Q: What stands out at the site on this target, a bacterial Ig-like domain-containing protein from Chloroflexota?

A: A loop glutamate, sitting beside a largely hydrophobic stretch of strands. All structures and binding effects here are computed, and none is measured.

Q: The target sequence is: MTFNLALDFEGIGDESVVRSDTVLLRGRTAPDAIVSVNGVIIPVQADGTFELTLALDPGPNLIEIVASDLDGNSVSSSLAIISIPEDSP

The starting nanobody, numbered sequentially along its chain, is: QVQLVESGGGLVQAGGSLRLSCAASGSLPRIYIIGWYRQAPGKQRELVAAIFSSGNPYYADSVKGRFTLSRDNAKNTVYLQMNSLKPEDTAVYYCNVFTRNDYWGQGTQVTVSS

Predicted complex (target, then binder):
């Protein structure tokens, strides 16, 4: 039996320039998957959805997301973001 | 590990042009952001321009329309073409490669005289 492990995101794109010092990472993966963001495991809902508000450094940021299933399969995605907070003095 | 060497700085009159180069040696990871920063005496270092792995550029408002990034992947070199230079562009310009580790060049002085 073949398992398909996926990662899908909404509201955020790779190679984005954002005017905020935070970004909302929202996505979907397989229901029993384990998700990490920059090496930190985060909660995943029973339907496979996950959500995390990330603080961004001014300028460049890299966000690495990994989803793993219980059989040891994994899928990963990397997002590159430049943060230019609009109210930065 | 990555080593960065900037070149192309110098003295130029206002309205003039300079082209900065940043040559990277060593192994770059697949995902990175290459940026140019500048720091004038007594000022905070600021991001001037950046280029994503795909070639998409970002420019700070203060340089948009005057500065252009380009990349020569065969030479692992990024160029910053600076046109219509103003005295306020006077600074040390630093090349940066942002990955999991942060790599910086030594800096190159740009001086724009009035």
């Amino acid at each position: 039996m073949t398992f398909n492990l996926a990662l899908d995101f909404e509201g955020i794109g790779d190679e984005s320039v954002v005017r905020s010092d935070t970004v909302l990472l929202r996505g979907r993966t397989a229901p029993d998957a384990i998700v990490s963001v920059n090496g930190v495991i985060i909660p995943v809902q029973a339907d496979g959805t996950f959500e995390l508000t990330l603080a961004l450094d001014p300028g460049p940021n890299l966000i690495e997301i990994v989803a793993s299933d219980l059989d040891g399969n994994s899928v990963s995605s990397s997002l590159a973001i430049i943060s230019i907070p609009e109210d930065s003095p | 590990q990555v080593q960065l060497v900037e070149s192309g700085g110098g003295l130029v009159q206002a309205g003039g042009s300079l082209r900065l180069s940043c040559a990277a040696s060593g192994s770059l990871p697949r995902i990175y952001i290459i940026g140019w920063y500048r720091q004038a005496p007594g000022k905070q270092r600021e991001l001037v321009a950046a280029i994503f792995s795909s070639g998409n550029p970002y420019y700070a408002d203060s340089v948009k329309g005057r500065f252009t990034l380009s990349r020569d992947n065969a030479k692992n070199t990024v160029y910053l073409q600076m046109n219509s230079l103003k005295p306020e562009d006077t600074a040390v310009y630093y090349c940066n490669v942002f990955t999991r580790n942060d790599y910086w060049g030594q800096g190159t002085q740009v001086t724009v005289s009035s």

How do they meet?

A: The binder's CDR2 hydrogen-bonds to that glutamate, target Glu15, and covers Val17, Ile82 and Ile84. CDR1 lies over Ser78 and Ala80, while CDR3 reaches Pro60, Leu62 and Glu64. This design is the first baseline.

Q: After I31Y, I33V, F98Q and R100W, does the binder hold the target more or less avidly?

A: Less avidly, the predictions say. In CDR1, Tyr31 adds hydrogen bonds, but the shorter Val33 loses target Ala80 and Ile82. In CDR3, Gln98 leaves Asn61 and Leu62, and Trp100 gives up the salt bridge to Glu64. Those losses probably outweigh the gains.

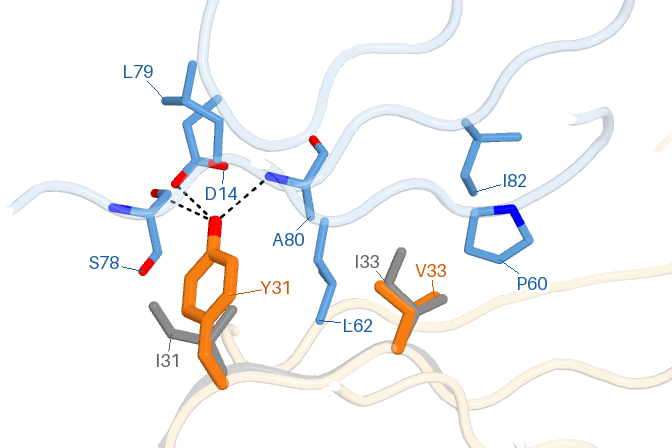
I31Y and I33V near target Ser78, Ala80 and Ile82, with old side chains gray, new ones orange and target residues blue. In every panel, a dashed line is a polar contact in that particular model; the description keeps to bonds found in a majority of the models.

Q: Is the F98L candidate a stronger binder than the baseline?

A: Yes, it is predicted to be stronger, and it becomes the baseline. Leucine keeps phenylalanine's contacts with target Pro60, Asn61 and Leu62, and the binder's framework Tyr37 now meets Gly59 and Pro60. A smaller hydrophobic side chain may let the surfaces settle closer.

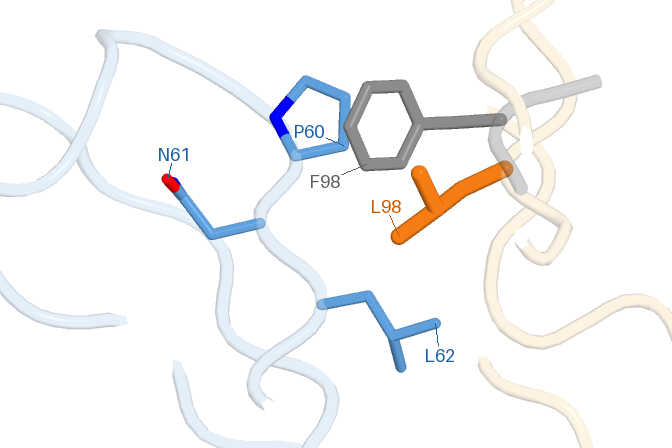
F98L beside target Pro60, Asn61 and Leu62.

Q: Should I expect S53K, Y58M, T99W and R100K to leave binding intact, or change it?

A: Expect a large change for the worse. Lys53 loses serine's hydrogen bond to target Glu15, and Lys100, though still positive, no longer pairs with Glu64. Met58 keeps tyrosine's partners, and Trp99 still only grazes Leu62, so the lost polar contacts are the likelier cause.

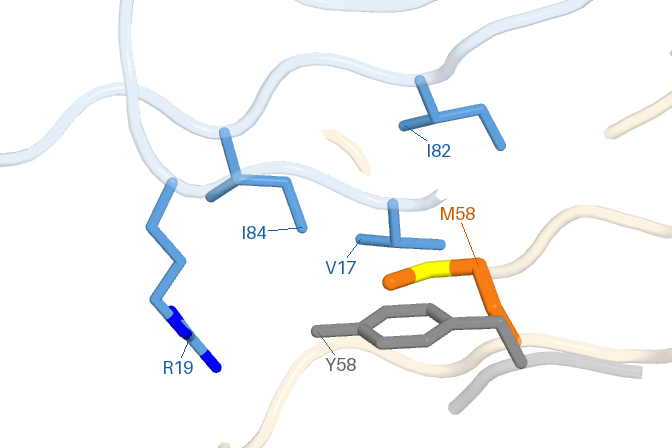
Y58M near target Val17 and Ile84.

Q: Do Y32F, I33R, S53R and T99S weaken or strengthen the binder's grip?

A: They weaken it severely in the prediction, leaving no reliable placement on the target. Ile33 sits against target Pro60, Ala80 and Ile82, an unwelcoming patch for a charged arginine, though that substitution is not isolated.

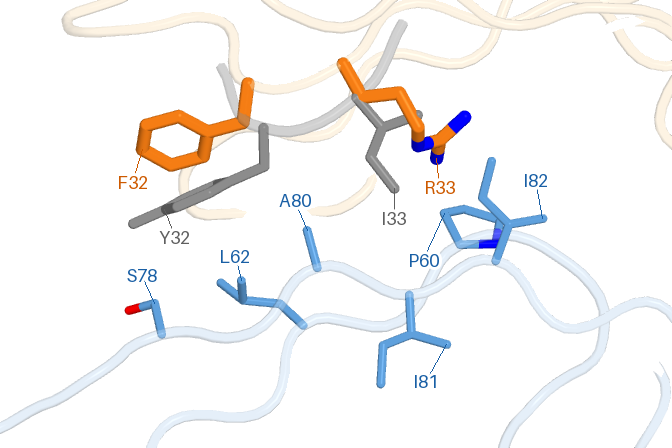
I33R and Y32F laid onto the baseline's pose near target Pro60, Leu62, Ala80 and Ile82.

Q: With Y32N, F52R, S53A and Y58F, is binding more or less avid?

A: Far less avid, as modelled, with no dependable docking. The candidate removes the rings that cover target Leu62 and Ser78 from CDR1, and Val17 and Ile82 from CDR2. Ala53 also lacks the hydroxyl that serine offers Glu15. Any of these could contribute.

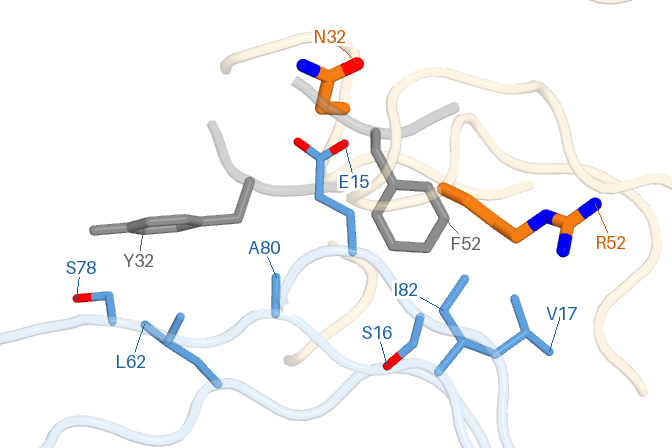
F52R and Y32N laid onto the baseline's pose near target Val17, Leu62 and Ile82.

Q: Does combining Y32R, S54D, Y58R and L98V make a stronger binder than the baseline?

A: No, a weaker one is predicted. Arg32 gains a salt bridge to target Asp14, but Asp54 puts a negative charge beside Glu15. Arg32 also leaves Leu62, Arg58 leaves Ile84, and Val98 reaches only Pro60. Repulsion and thinner hydrophobic cover plausibly outweigh the new pairing.

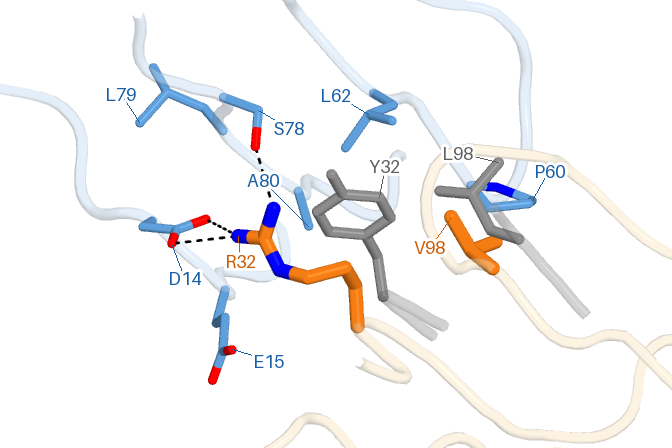
Y32R and L98V near target Asp14, Pro60, Leu62 and Ser78.

Q: Will N56T change binding or leave it intact?

A: Leave it about intact, by the prediction, so the baseline stays. Asparagine and threonine at this CDR2 position both merely brush target Glu15. The binder's Ile33 slips off Pro60 at no evident cost.

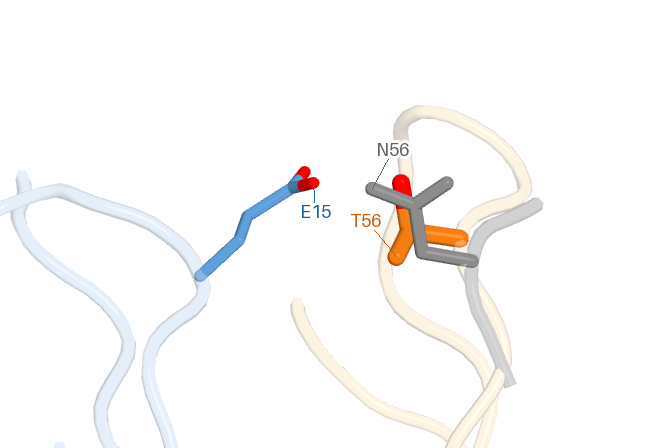
N56T beside target Glu15.

Q: Does F52R alone weaken or strengthen the grip?

A: It greatly weakens the predicted grip, and no convincing complex forms. Phe52 lies against target Glu15, Val17 and Ile82. Arginine might seem a partner for the glutamate, but this spot apparently needs a nonpolar ring over the valine and isoleucine.

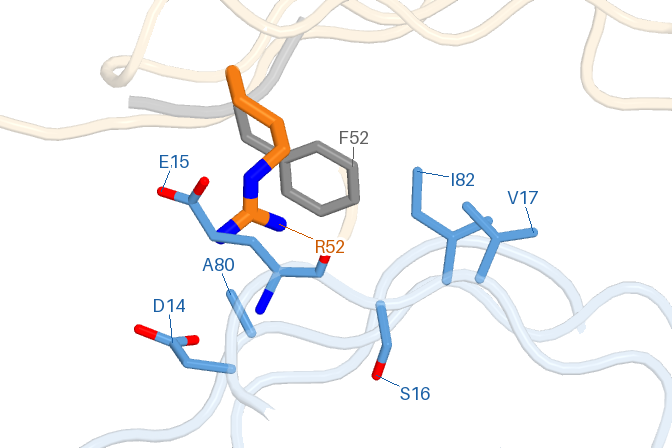
F52R laid onto the baseline's pose near target Glu15, Val17 and Ile82.

Q: After Y32P, F52S, L98I and T99N, does it bind more or less avidly?

A: Much less avidly, it is predicted, with no trustworthy binding position. Serine is too small to replace Phe52 over target Val17 and Ile82, and proline removes the ring against Leu62 while constraining CDR1. The effects of the CDR3 substitutions cannot be separated out.

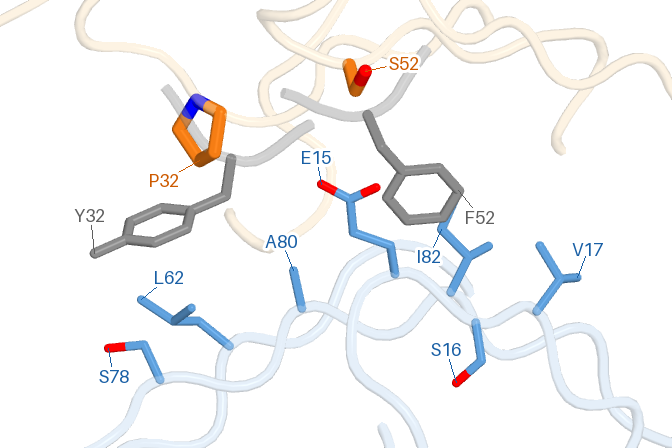
F52S and Y32P laid onto the baseline's pose near target Val17, Leu62 and Ile82.

Q: Is the N96P candidate stronger than the baseline?

A: No, it is computed to be weaker. Asn96, at the base of CDR3, only skims target Pro60, and proline makes no lasting contact. Yet the framework shifts: Tyr37 loses target Gly59 and Pro60, and Leu47 trades Ile82 for Pro60. Proline, lacking a backbone NH, may distort the loop's support.

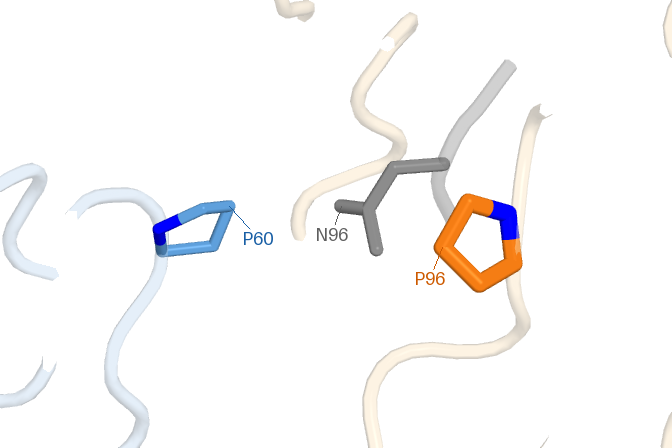
N96P near target Pro60.

Q: Should I expect S53L to preserve binding or alter it?

A: Expect it to be roughly preserved, and the baseline stands. Leucine cannot make serine's side-chain hydrogen bond, but it bonds to target Glu15 through its backbone, which may compensate.

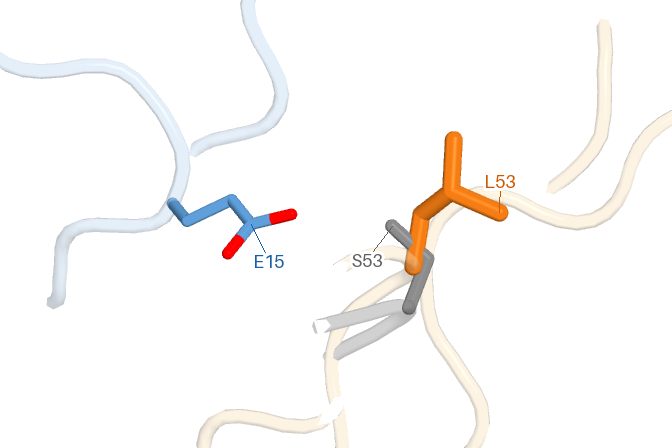
S53L beside target Glu15.

Q: What do I33L, F52P, S54R and R100K do to the grip?

A: They loosen it drastically in the model, which finds no credible arrangement. Proline replaces the ring over target Val17 and Ile82, a likely cause given F52R. The contacts of Ile33 with Ala80, Ser54 with Glu15 and Arg100 with Glu64 are also at stake.

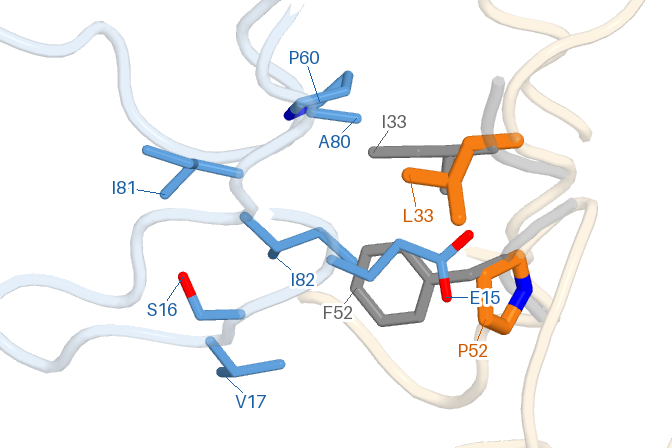
I33L and F52P laid onto the baseline's pose near target Val17, Ala80 and Ile82.

Q: With I34T, S53R, N56K and P57L, is binding more or less avid?

A: More avid, by prediction, and all these substitutions enter the baseline. Arg53 holds target Glu15 through a backbone hydrogen bond, and Lys56 bonds to the backbone of Glu15, which asparagine hardly reached. Positive charge may suit this acidic loop, although no salt bridge to it appears. Positions 34 and 57 have no stable target contact before or after, and no single substitution can take the credit.

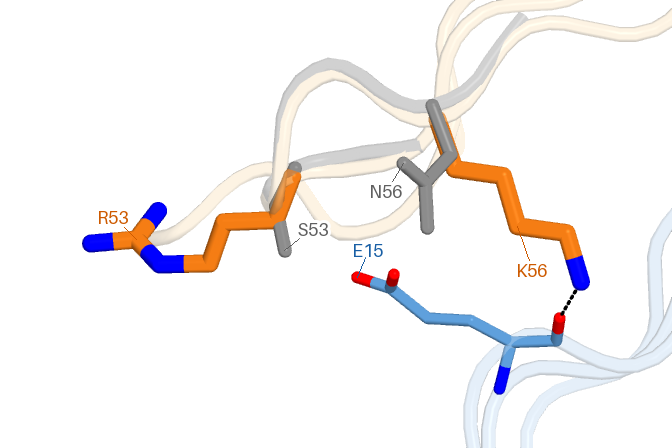
S53R and N56K beside target Glu15.

Q: Is a candidate with Y32W, S54R, K56H and L98V stronger than this baseline?

A: No, it is predicted to be weaker, even though Arg54 forms salt bridges with target Asp14 and Glu15. Trp32 keeps tyrosine's partners, and His56 still hydrogen-bonds to Glu15, though no longer to its backbone. Val98 again loses Asn61 and Leu62, which may be the larger cost.

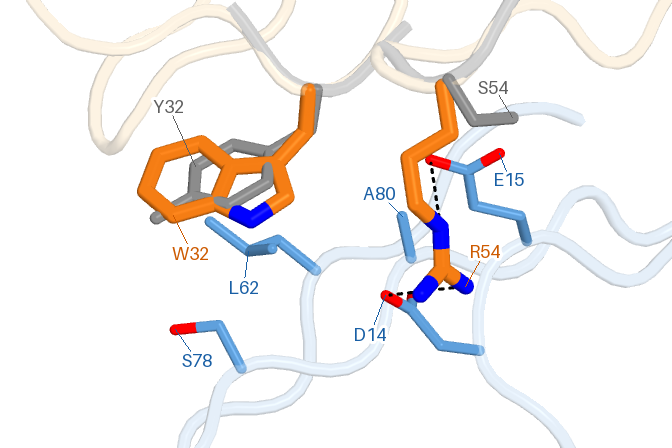
Y32W and S54R near target Asp14, Glu15, Leu62 and Ser78.

Q: Would R30I leave binding intact, or change it?

A: Leave it essentially intact, as computed, and it is not carried forward. Neither side chain at this CDR1 position engages the target consistently. The binder's Ile33 and Tyr37 lose touch with target Pro60 without a clear penalty.

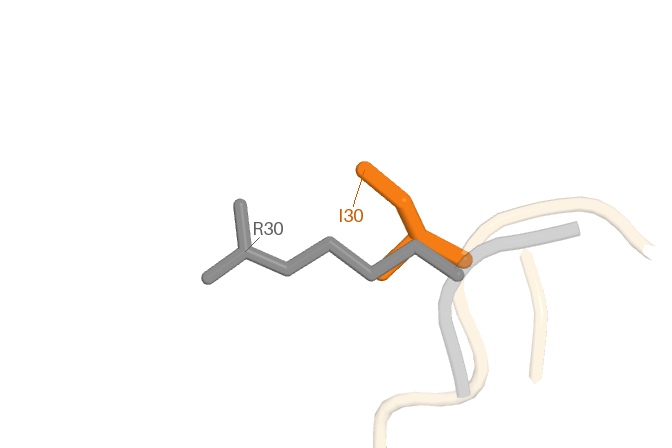
R30I, with no target residue close enough to be drawn.

Q: Do Y32W, F52Y, N96M and T99Y weaken or strengthen the grip?

A: They weaken the predicted grip sharply. Tyr52 gains a hydrogen bond to the backbone of target Ser16 but leaves Val17. Met96 now rests on Pro60, while Tyr37 loses Gly59 and Pro60 and Leu98 loses Asn61. Trp32 and Tyr99 add no partners. The extra bulk may crowd the interface, but the contacts only partly explain so large a drop.

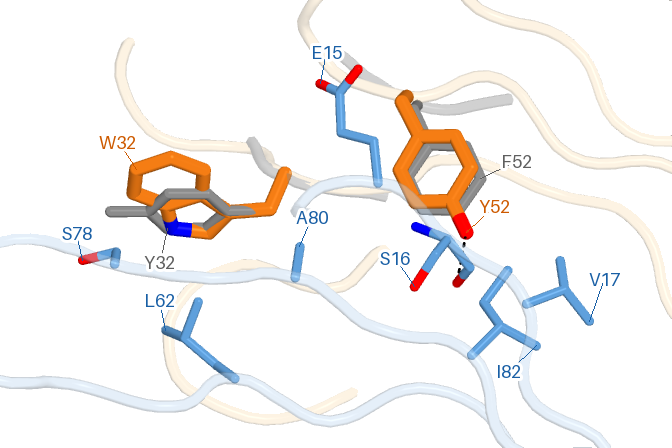
F52Y and Y32W near target Ser16, Val17, Leu62 and Ile82.

Q: Which design comes out best overall?

A: The one carrying F98L, I34T, S53R, N56K and P57L. It is predicted to bind better than the start, with moderate confidence in its interface.

Its sequence is: QVQLVESGGGLVQAGGSLRLSCAASGSLPRIYITGWYRQAPGKQRELVAAIFRSGKLYYADSVKGRFTLSRDNAKNTVYLQMNSLKPEDTAVYYCNVLTRNDYWGQGTQVTVSS

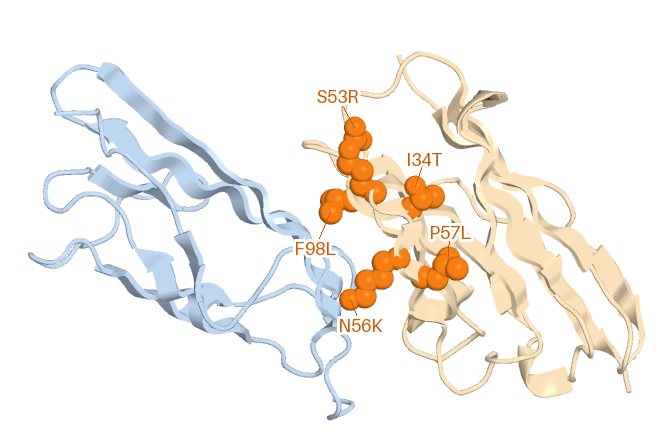
The whole final complex, with the target pale blue, the binder pale orange and side chains that differ from the start as orange spheres.

Q: What does this target want from a binder?

A: The predictions favor hydrophobic cover with polar contacts at its edges. Phe52 belongs over target Val17 and Ile82, and Leu98 over Pro60, Asn61 and Leu62. The binder's Tyr32, Ile33, Tyr37, Leu47 and Tyr58 complete that cover. At the edges, they favor Arg100 pairing with target Glu64, and positions 53, 54 and 56 hydrogen-bonding to Glu15, largely through backbone atoms. Positions 30 and 53 tolerate some change.

They disfavor arginine at 52 and proline at 96. Less certainly, since these come only in combinations, they disfavor other replacements of Phe52, valine or glutamine at 98, losing Arg100, an acid beside target Glu15, and new salt bridges bought at the cost of hydrophobic contact.